Researcher: The target is a MORN repeat variant from Streptomyces, with this sequence: MTSPKRIDIDDPEVDMDGGGNLSYKGEPFTGEVAEYAGDSLISLDEYADGVLHGKSQEWHLNGTLSSAGRAKHGHPVGTWKQWHPNGSIASERVFAAAGRTMLSDRAWDENGNLTREWQRNTD

The starting design is a 68-residue minibinder: MRLRRFLRVINEFEYDGKTVTVYEDGTVEVSDGSSITLDNMVDYYLDAKDDAYSFMLERHVARLLRHR

Predicted complex (target, then binder):
Amino acid sequence: MTSPKRIDIDDPEVDMDGGGNLSYKGEPFTGEVAEYAGDSLISLDEYADGVLHGKSQEWHLNGTLSSAGRAKHGHPVGTWKQWHPNGSIASERVFAAAGRTMLSDRAWDENGNLTREWQRNTD
Amino acid sequence: MRLRRFLRVINEFEYDGKTVTVYEDGTVEVSDGSSITLDNMVDYYLDAKDDAYSFMLERHVARLLRHR
Repeated sequence: MTSPKRIDIDDPEVDMDGGGNLSYKGEPFTGEVAEYAGDSLISLDEYADGVLHGKSQEWHLNGTLSSAGRAKHGHPVGTWKQWHPNGSIASERVFAAAGRTMLSDRAWDENGNLTREWQRNTD
Repeated sequence: MRLRRFLRVINEFEYDGKTVTVYEDGTVEVSDGSSITLDNMVDYYLDAKDDAYSFMLERHVARLLRHR
């Protein structure tokens, strides 16, 4: 069993193409990819074979979580949440594990008022 | 630019107070006058006929703009 490797996206050995494929030292990367703004961690994403796969987390500069969700083979799956800088929920989107389809979408303003709600029709 | 008026816009969103426009050829224009080009855009476009791909494309473009 091996602990996941973590690299900084700004490491000179990291290359990300325009399609989001990430290599490290010329090889598709598997592990965690961190991004910083100054000393502040603003993103931590899991990759497999050069594509986003696993957990994805982002933070506002004030240190509060701004986004969290999971991906498989570069596509979001399950529930994705975003938060306003004040820590209140900003959106909640649910994606199907297959078919690459958003099943529902809810959004709130900074005061907690629901501003958007939508669900895909099902039988 | 006038040439871009014949290209289809496949995504448009707000980022950091700026409007970001993504075209079918992988060109990304930002309202501040800057631009980038996405690699492998044809493959992304062929797969981007669903809501999930549009969501991930926005996130990916935002990251590229942070690291320009």

What does the site look like?

Modeller: Every structure and outcome here comes from computation, with nothing measured at the bench. The binder lays a helix across the target's strands. Binder F55 rests against target W80, R93 and F95, while binder R59, R63 and R66 meet an acidic patch formed by target E35, D45 and E58. The loop preceding the helix reaches the target's turn at D17, G18 and G19, and also target R100.

Researcher: Call the best design at any point the parent. What is the expected binding outcome of F55M?

Modeller: Probably unchanged binding. Methionine at this helix position still meets target W80 but gives up R93 and F95, and binder H60 loses its packing against target G20. A flexible hydrophobic side chain seems able to stand in for the ring. The parent keeps F55.

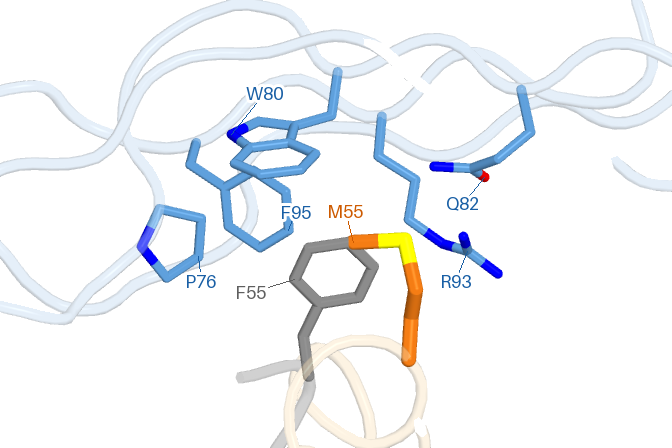
F55M, with the old side chain in gray, the new one in orange, and target P76, W80, Q82, R93 and F95 in blue. In every panel, a dashed line is a polar contact in that particular model; the text goes by what most predictions agree on, which may be fewer bonds.

Researcher: Does F55N+R59H leave binding better or worse than the parent's?

Modeller: Worse, by prediction. In the parent, F55 supplies aromatic packing, and R59 forms salt bridges with target D45 and E58. The mutant cannot be placed reliably on the target, so its contacts are unknown, and neither edit can be singled out.

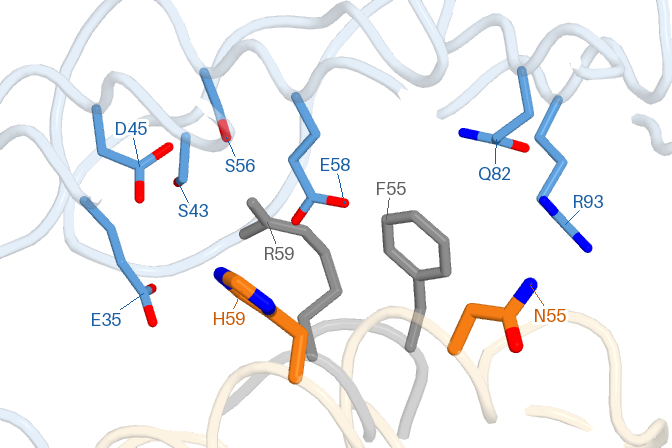
F55N+R59H, with target residues including D45, S56, E58 and R93.

Researcher: Tell me what H60N does to affinity for the target.

Modeller: It raises the predicted affinity, and this mutant becomes the parent. The helix histidine lies against target M16 and G20 and hydrogen-bonds to the backbone of G18 and G20. Asparagine only grazes that turn, while binder Y53 gains a hydrogen bond to target R100. Perhaps the smaller side chain lets the helix settle better.

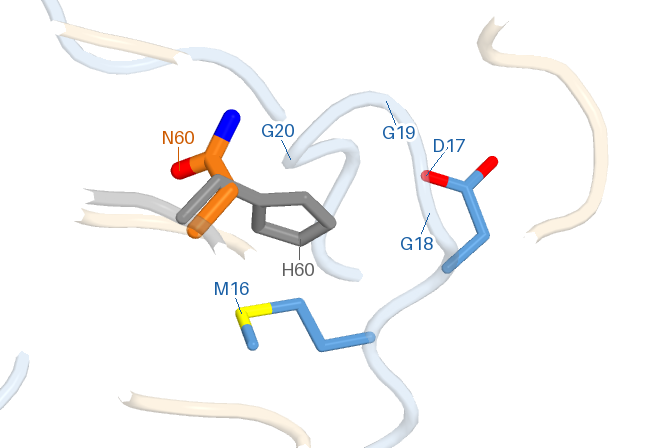
H60N beside target M16 through G20.

Researcher: Does the R66V mutant bind more tightly than the parent?

Modeller: No, its modelled binding is weaker. R66, near the end of the helix, forms a salt bridge with target E35, which valine cannot do. That is a plausible cause, though the mutant's position on the target is too uncertain to inspect.

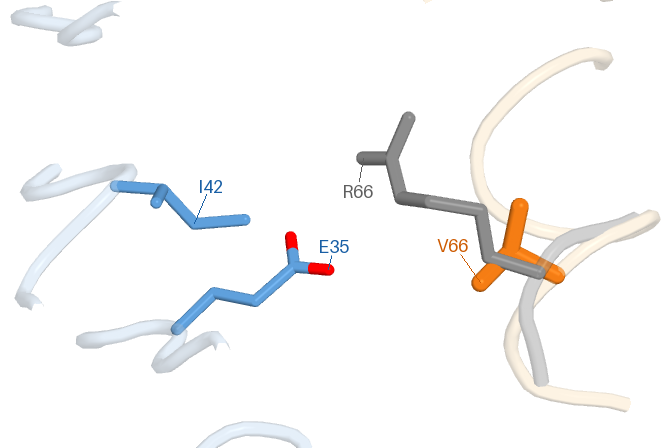
R66V with target E35 and I42.

Researcher: How would binding shift if the binder took on I36L?

Modeller: It is not expected to shift. The position lies in the binder's fourth strand, where neither side chain makes lasting contact with the target. I36 stays.

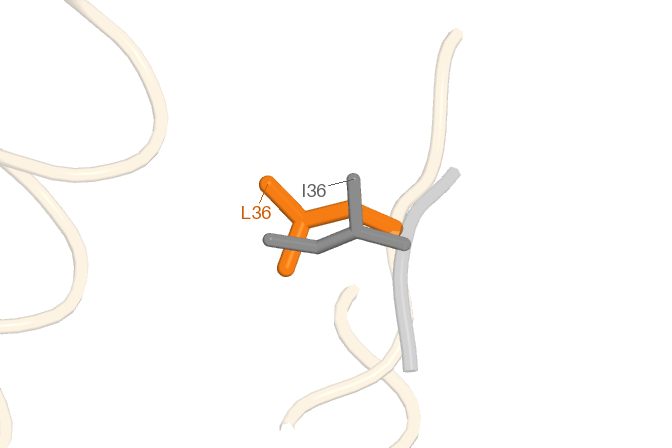
I36L, with no target residue near enough to be drawn.

Researcher: Does V42P render the binder less effective?

Modeller: No, it is predicted to bind more effectively. Valine in this loop has no consistent target contact, whereas proline sits against target G19. Proline also restricts the backbone, which may hold the loop in a shape that suits the turn. V42P joins H60N in the parent.

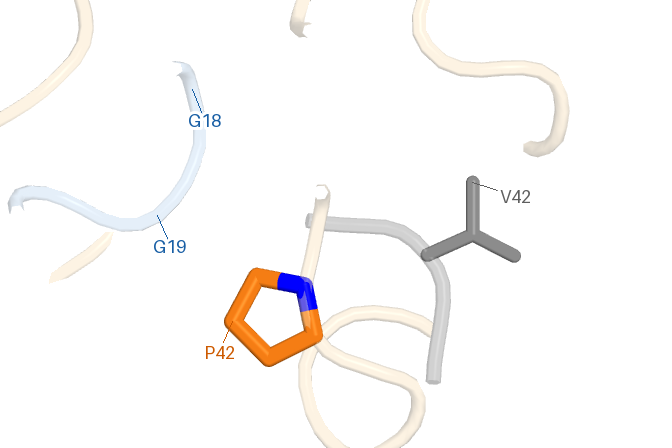
V42P near target G18 and G19, with the old binder overlaid on the new pose.

Researcher: What outcome is expected for M56H?

Modeller: Probably diminished binding. Both residues reach from the helix to target P76, and histidine adds a hydrogen bond to the backbone of target G74. The contacts don't explain the decline, though burying a polar ring may cost more than the bond returns.

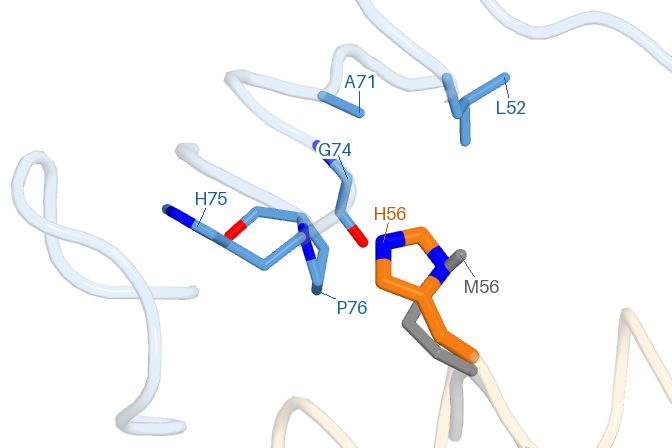
M56H with target L52, A71, G74, H75 and P76.

Researcher: Is binding better or worse with L64V?

Modeller: The prediction is worse. Leucine extends from the helix to target M16, and the shorter valine loses that contact. Binder R59 also comes off target W80, and binder H67 off target I9. Reduced reach and valine's poorer fit in helices could both contribute.

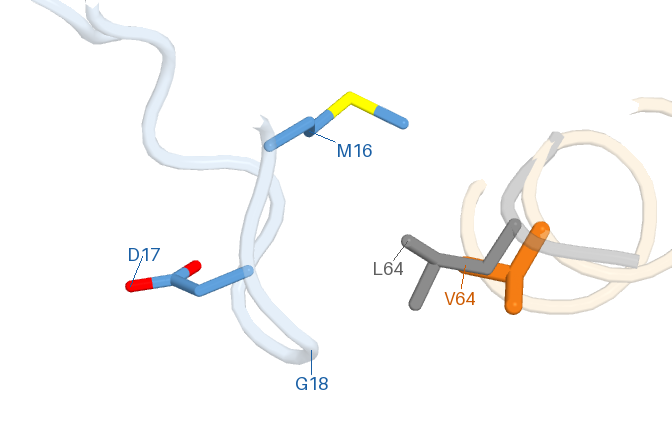
L64V beside target M16, D17 and G18.

Researcher: What does L38N+N40H do to affinity?

Modeller: It lowers the computed affinity. In the binder loop, position 38 trades packing against target G18 for a hydrogen bond to its backbone. Position 40 loses its hydrogen bond to target D17 and now only brushes it. Between them, binder D39 lets go of target D17 and G18. New packing along the helix apparently fails to compensate, and the two edits' effects cannot be separated.

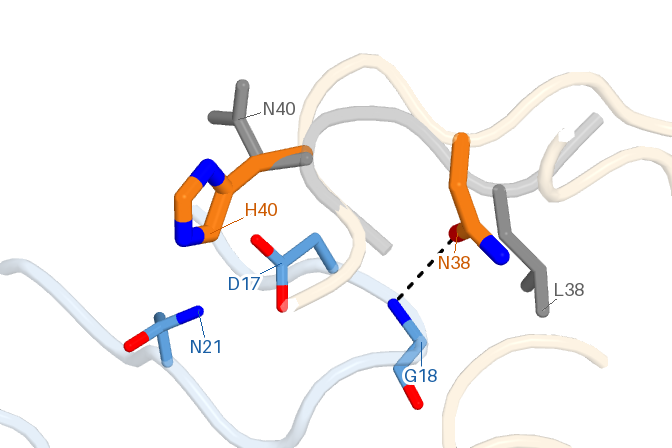
L38N+N40H with target D17, G18 and N21.

Researcher: Does the L38F mutant hold the target more tightly than the parent?

Modeller: No, binding is predicted to be weaker. Phenylalanine meets target G18 as leucine does, and binder Y45 gains contact with target G19. However, binder D39 again loses its packing against target D17 and a hydrogen bond to the G18 backbone. Leucine may be helping to position its neighbour.

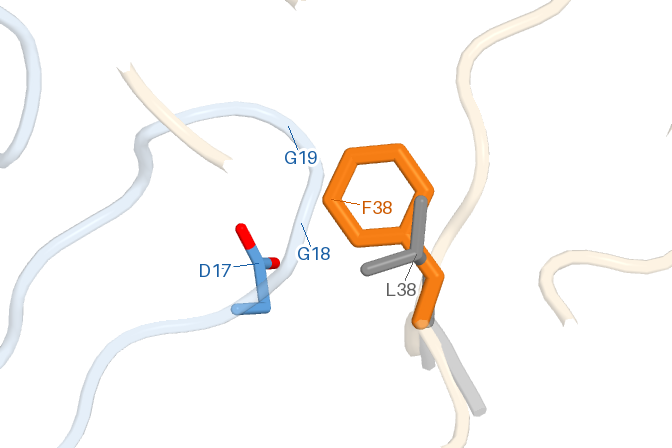
L38F next to target D17, G18 and G19.

Researcher: How would binding change with L64Q?

Modeller: It is expected to weaken. Glutamine swaps leucine's packing against target M16 for hydrogen bonds to the backbone of M16 and D17, while binder Y45 picks up target G19. Together with L64V, this suggests the position needs a nonpolar side chain long enough to reach the methionine.

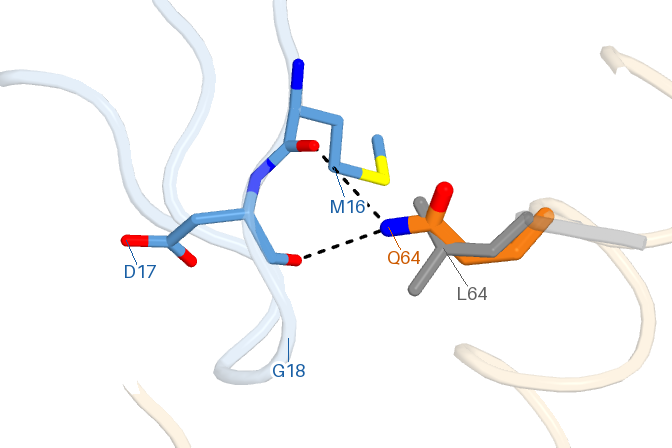
L64Q with target M16, D17 and G18.

Researcher: Does D50N make the binder less effective?

Modeller: No, modelled binding improves. Aspartate, just before the helix, has no stable target contact. Asparagine hydrogen-bonds to the backbone of target R100, and binder A52 gains packing against target T101. The amide can donate a hydrogen bond where the carboxylate cannot, which may explain the gain. D50N is carried forward.

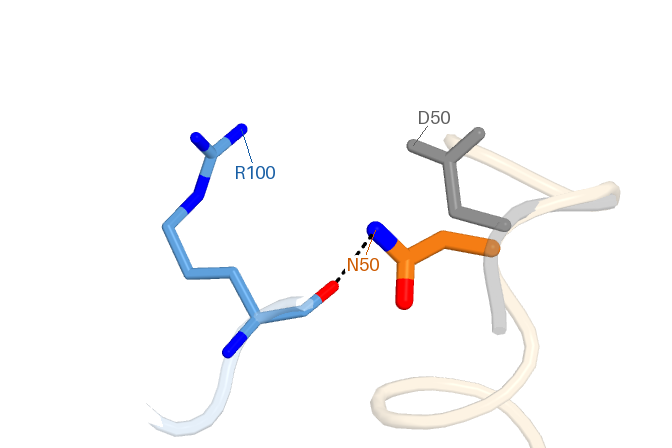
D50N beside target R100.

Researcher: What is the expected outcome of R59I?

Modeller: Probably reduced binding. Arginine reaches from the helix to form salt bridges with target D45 and E58 and a hydrogen bond with S56. Isoleucine merely skims target W80, and binder R63 loses its links to target E35 and S43. Binder M56 gains contact with target G74 and H75, but that seems a poor exchange for the charge pairing.

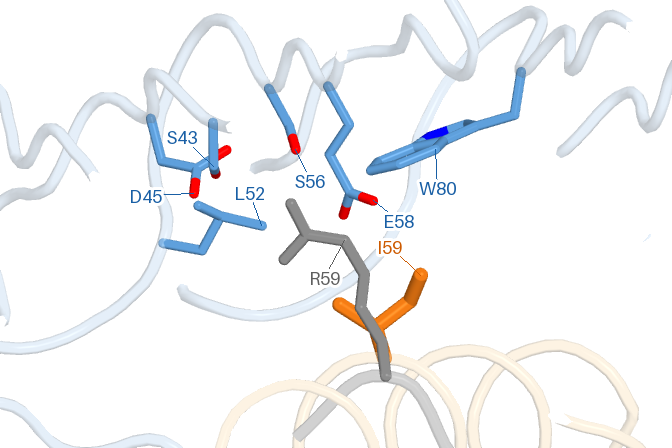
R59I with target residues including D45, S56, E58 and W80.

Researcher: Tell me whether R63E leaves binding better or worse.

Modeller: Far worse, in the prediction. This helix arginine pairs with target E35 and D45, hydrogen-bonds to S43 and Y47, and lies against I9 and M16. Glutamate retains only the M16 contact, and the acidic patch probably repels its negative charge.

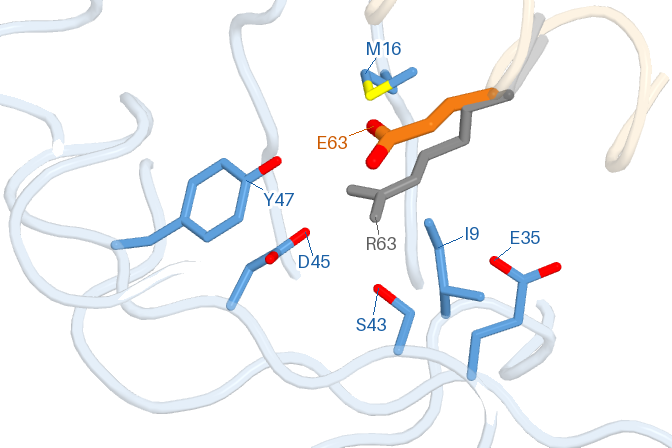
R63E among target I9, M16, E35, S43, D45 and Y47.

Researcher: What does F55L+R59H do to affinity?

Modeller: It lowers predicted affinity sharply. The parent's F55 nestles among target P76, W80, R93 and F95, and its R59 pairs with target D45 and E58. No dependable bound arrangement emerges for the mutant. Histidine is shorter than arginine and mostly neutral, so lost salt bridges are plausible, but F55L may share the responsibility.

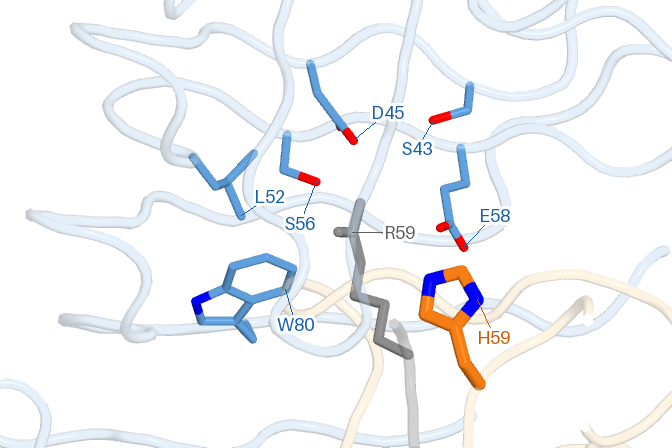
The R59H edit near target D45, S56, E58 and W80, with the mutant overlaid on the earlier design's pose.

Researcher: Does R63K+H67R bind more tightly than the parent?

Modeller: Yes, it is predicted to, and both helix edits enter the parent. K63 keeps the contacts with target M16, E35, S43 and D45, drops I9 and Y47, and adds a salt bridge to E58. Binder R59 meanwhile releases target E58 and S56. Position 67 stays against target I9 but exchanges its contacts with D10 and E35 for hydrogen bonds to the backbone of I9 and V14. Elsewhere, binder R59 meets target L52 and binder Y45 meets target G18, although binder D39 comes near the like-charged target D15. The gain could come from either edit or both.

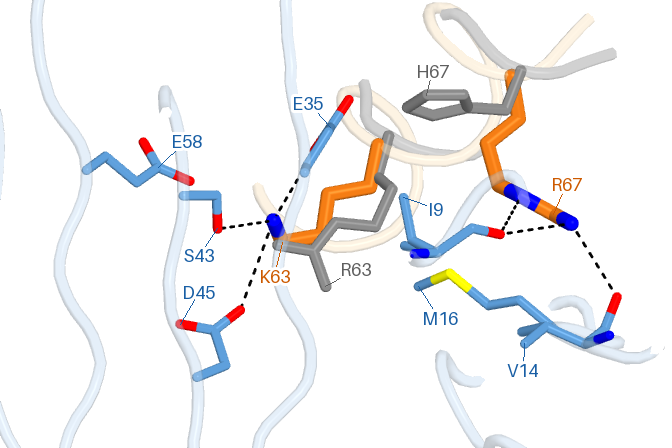
R63K+H67R with target residues including I9, V14, E35, D45 and E58.

Researcher: How would binding shift with D39L+R59N?

Modeller: The expectation is that it weakens. In the loop, L39 removes the like-charge approach to target D15 and keeps the backbone-to-backbone bond with G18, but loses a second bond to G18 and the packing against D17. In the helix, N59 gives up target D45 and L52 and hardly reaches W80. Binder K63 also loses its salt bridge to target E35. The result resembles R59I, but neither edit is isolated here.

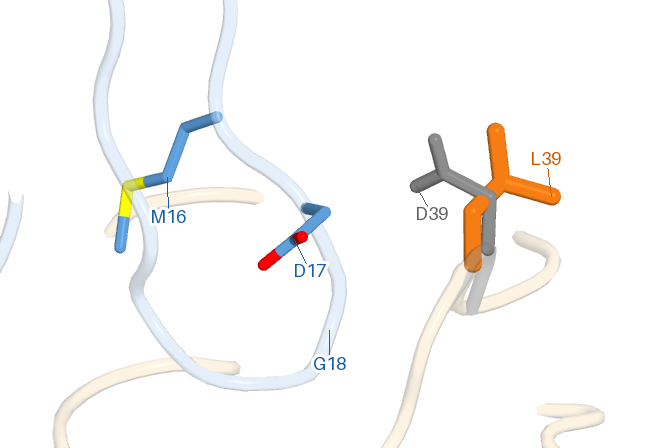
The D39L edit beside target M16, D17 and G18.

Researcher: Does P42S leave the binder less effective?

Modeller: Yes, it is computed to bind less well. Serine loses proline's contact with target G19, and binder Y45 loses both its hydrogen bond and its packing with target G18. Proline thus outranks serine and valine alike, consistent with a benefit from a stiffer loop.

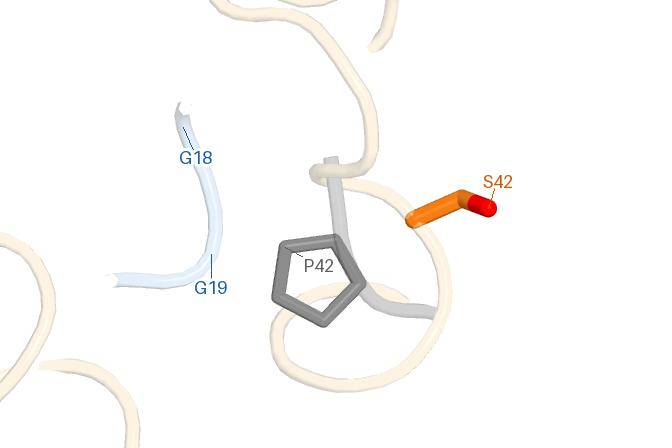
P42S near target G18 and G19.

Researcher: What binding outcome is expected from F55Y?

Modeller: Probably much diminished binding. Tyrosine hydrogen-bonds to target E58 and S67 and still meets W80, but loses phenylalanine's packing against P76, R93 and F95. Binder A52 also comes away from target T101. Since methionine is tolerated in the starting design with only the W80 contact, lost packing alone is an unlikely explanation. The hydroxyl may be costly to bury, or may displace the helix.

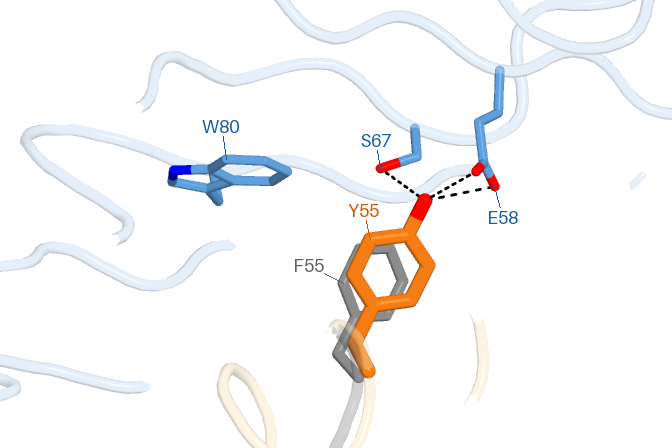
F55Y with target E58, S67 and W80, with the old binder overlaid on the new pose.

Researcher: Which design ranks highest overall?

Modeller: The one carrying V42P+D50N+H60N+R63K+H67R. It ranks far above the start, and its interface is predicted with confidence.

Its sequence is: MRLRRFLRVINEFEYDGKTVTVYEDGTVEVSDGSSITLDNMPDYYLDAKNDAYSFMLERNVAKLLRRR

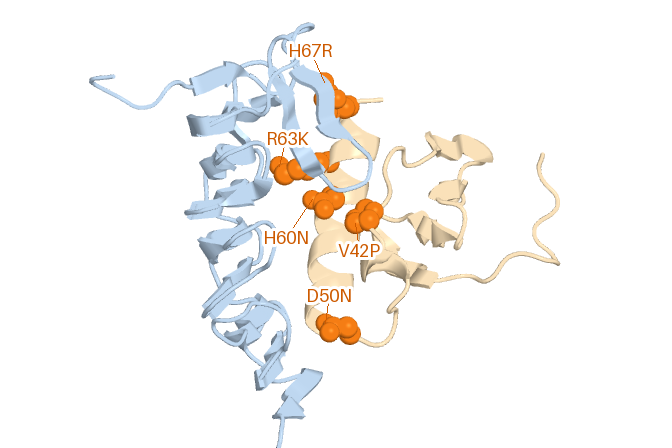
The whole final complex, with the target in pale blue, the binder in pale orange, and side chains that differ from the start as orange spheres.

Researcher: What does this target want from a binder?

Modeller: The predictions favor a helix that presents long, positively charged side chains to target E35, D45 and E58. That means arginine at binder positions 59 and 66, and lysine at 63 together with arginine at 67. They also favor nonpolar packing alongside those charges: phenylalanine at 55 against target W80, with methionine tolerated in the starting design, methionine at 56 against target P76, and leucine at 64 against target M16.

Around the target's glycine-rich turn, they favor binder L38, P42 and a compact N60, with D39 and N40 keeping their contacts. At binder position 50, a neutral amide that can bond to the backbone of target R100 is preferred to aspartate.

The clearest things to avoid are a negative charge at binder position 63 and tyrosine at 55, along with removing the charge at 59 or 66 or shortening 64. An added hydrogen bond is no guarantee either: M56H, L64Q and F55Y each make at least one from a formerly nonpolar position, and each is predicted to bind worse.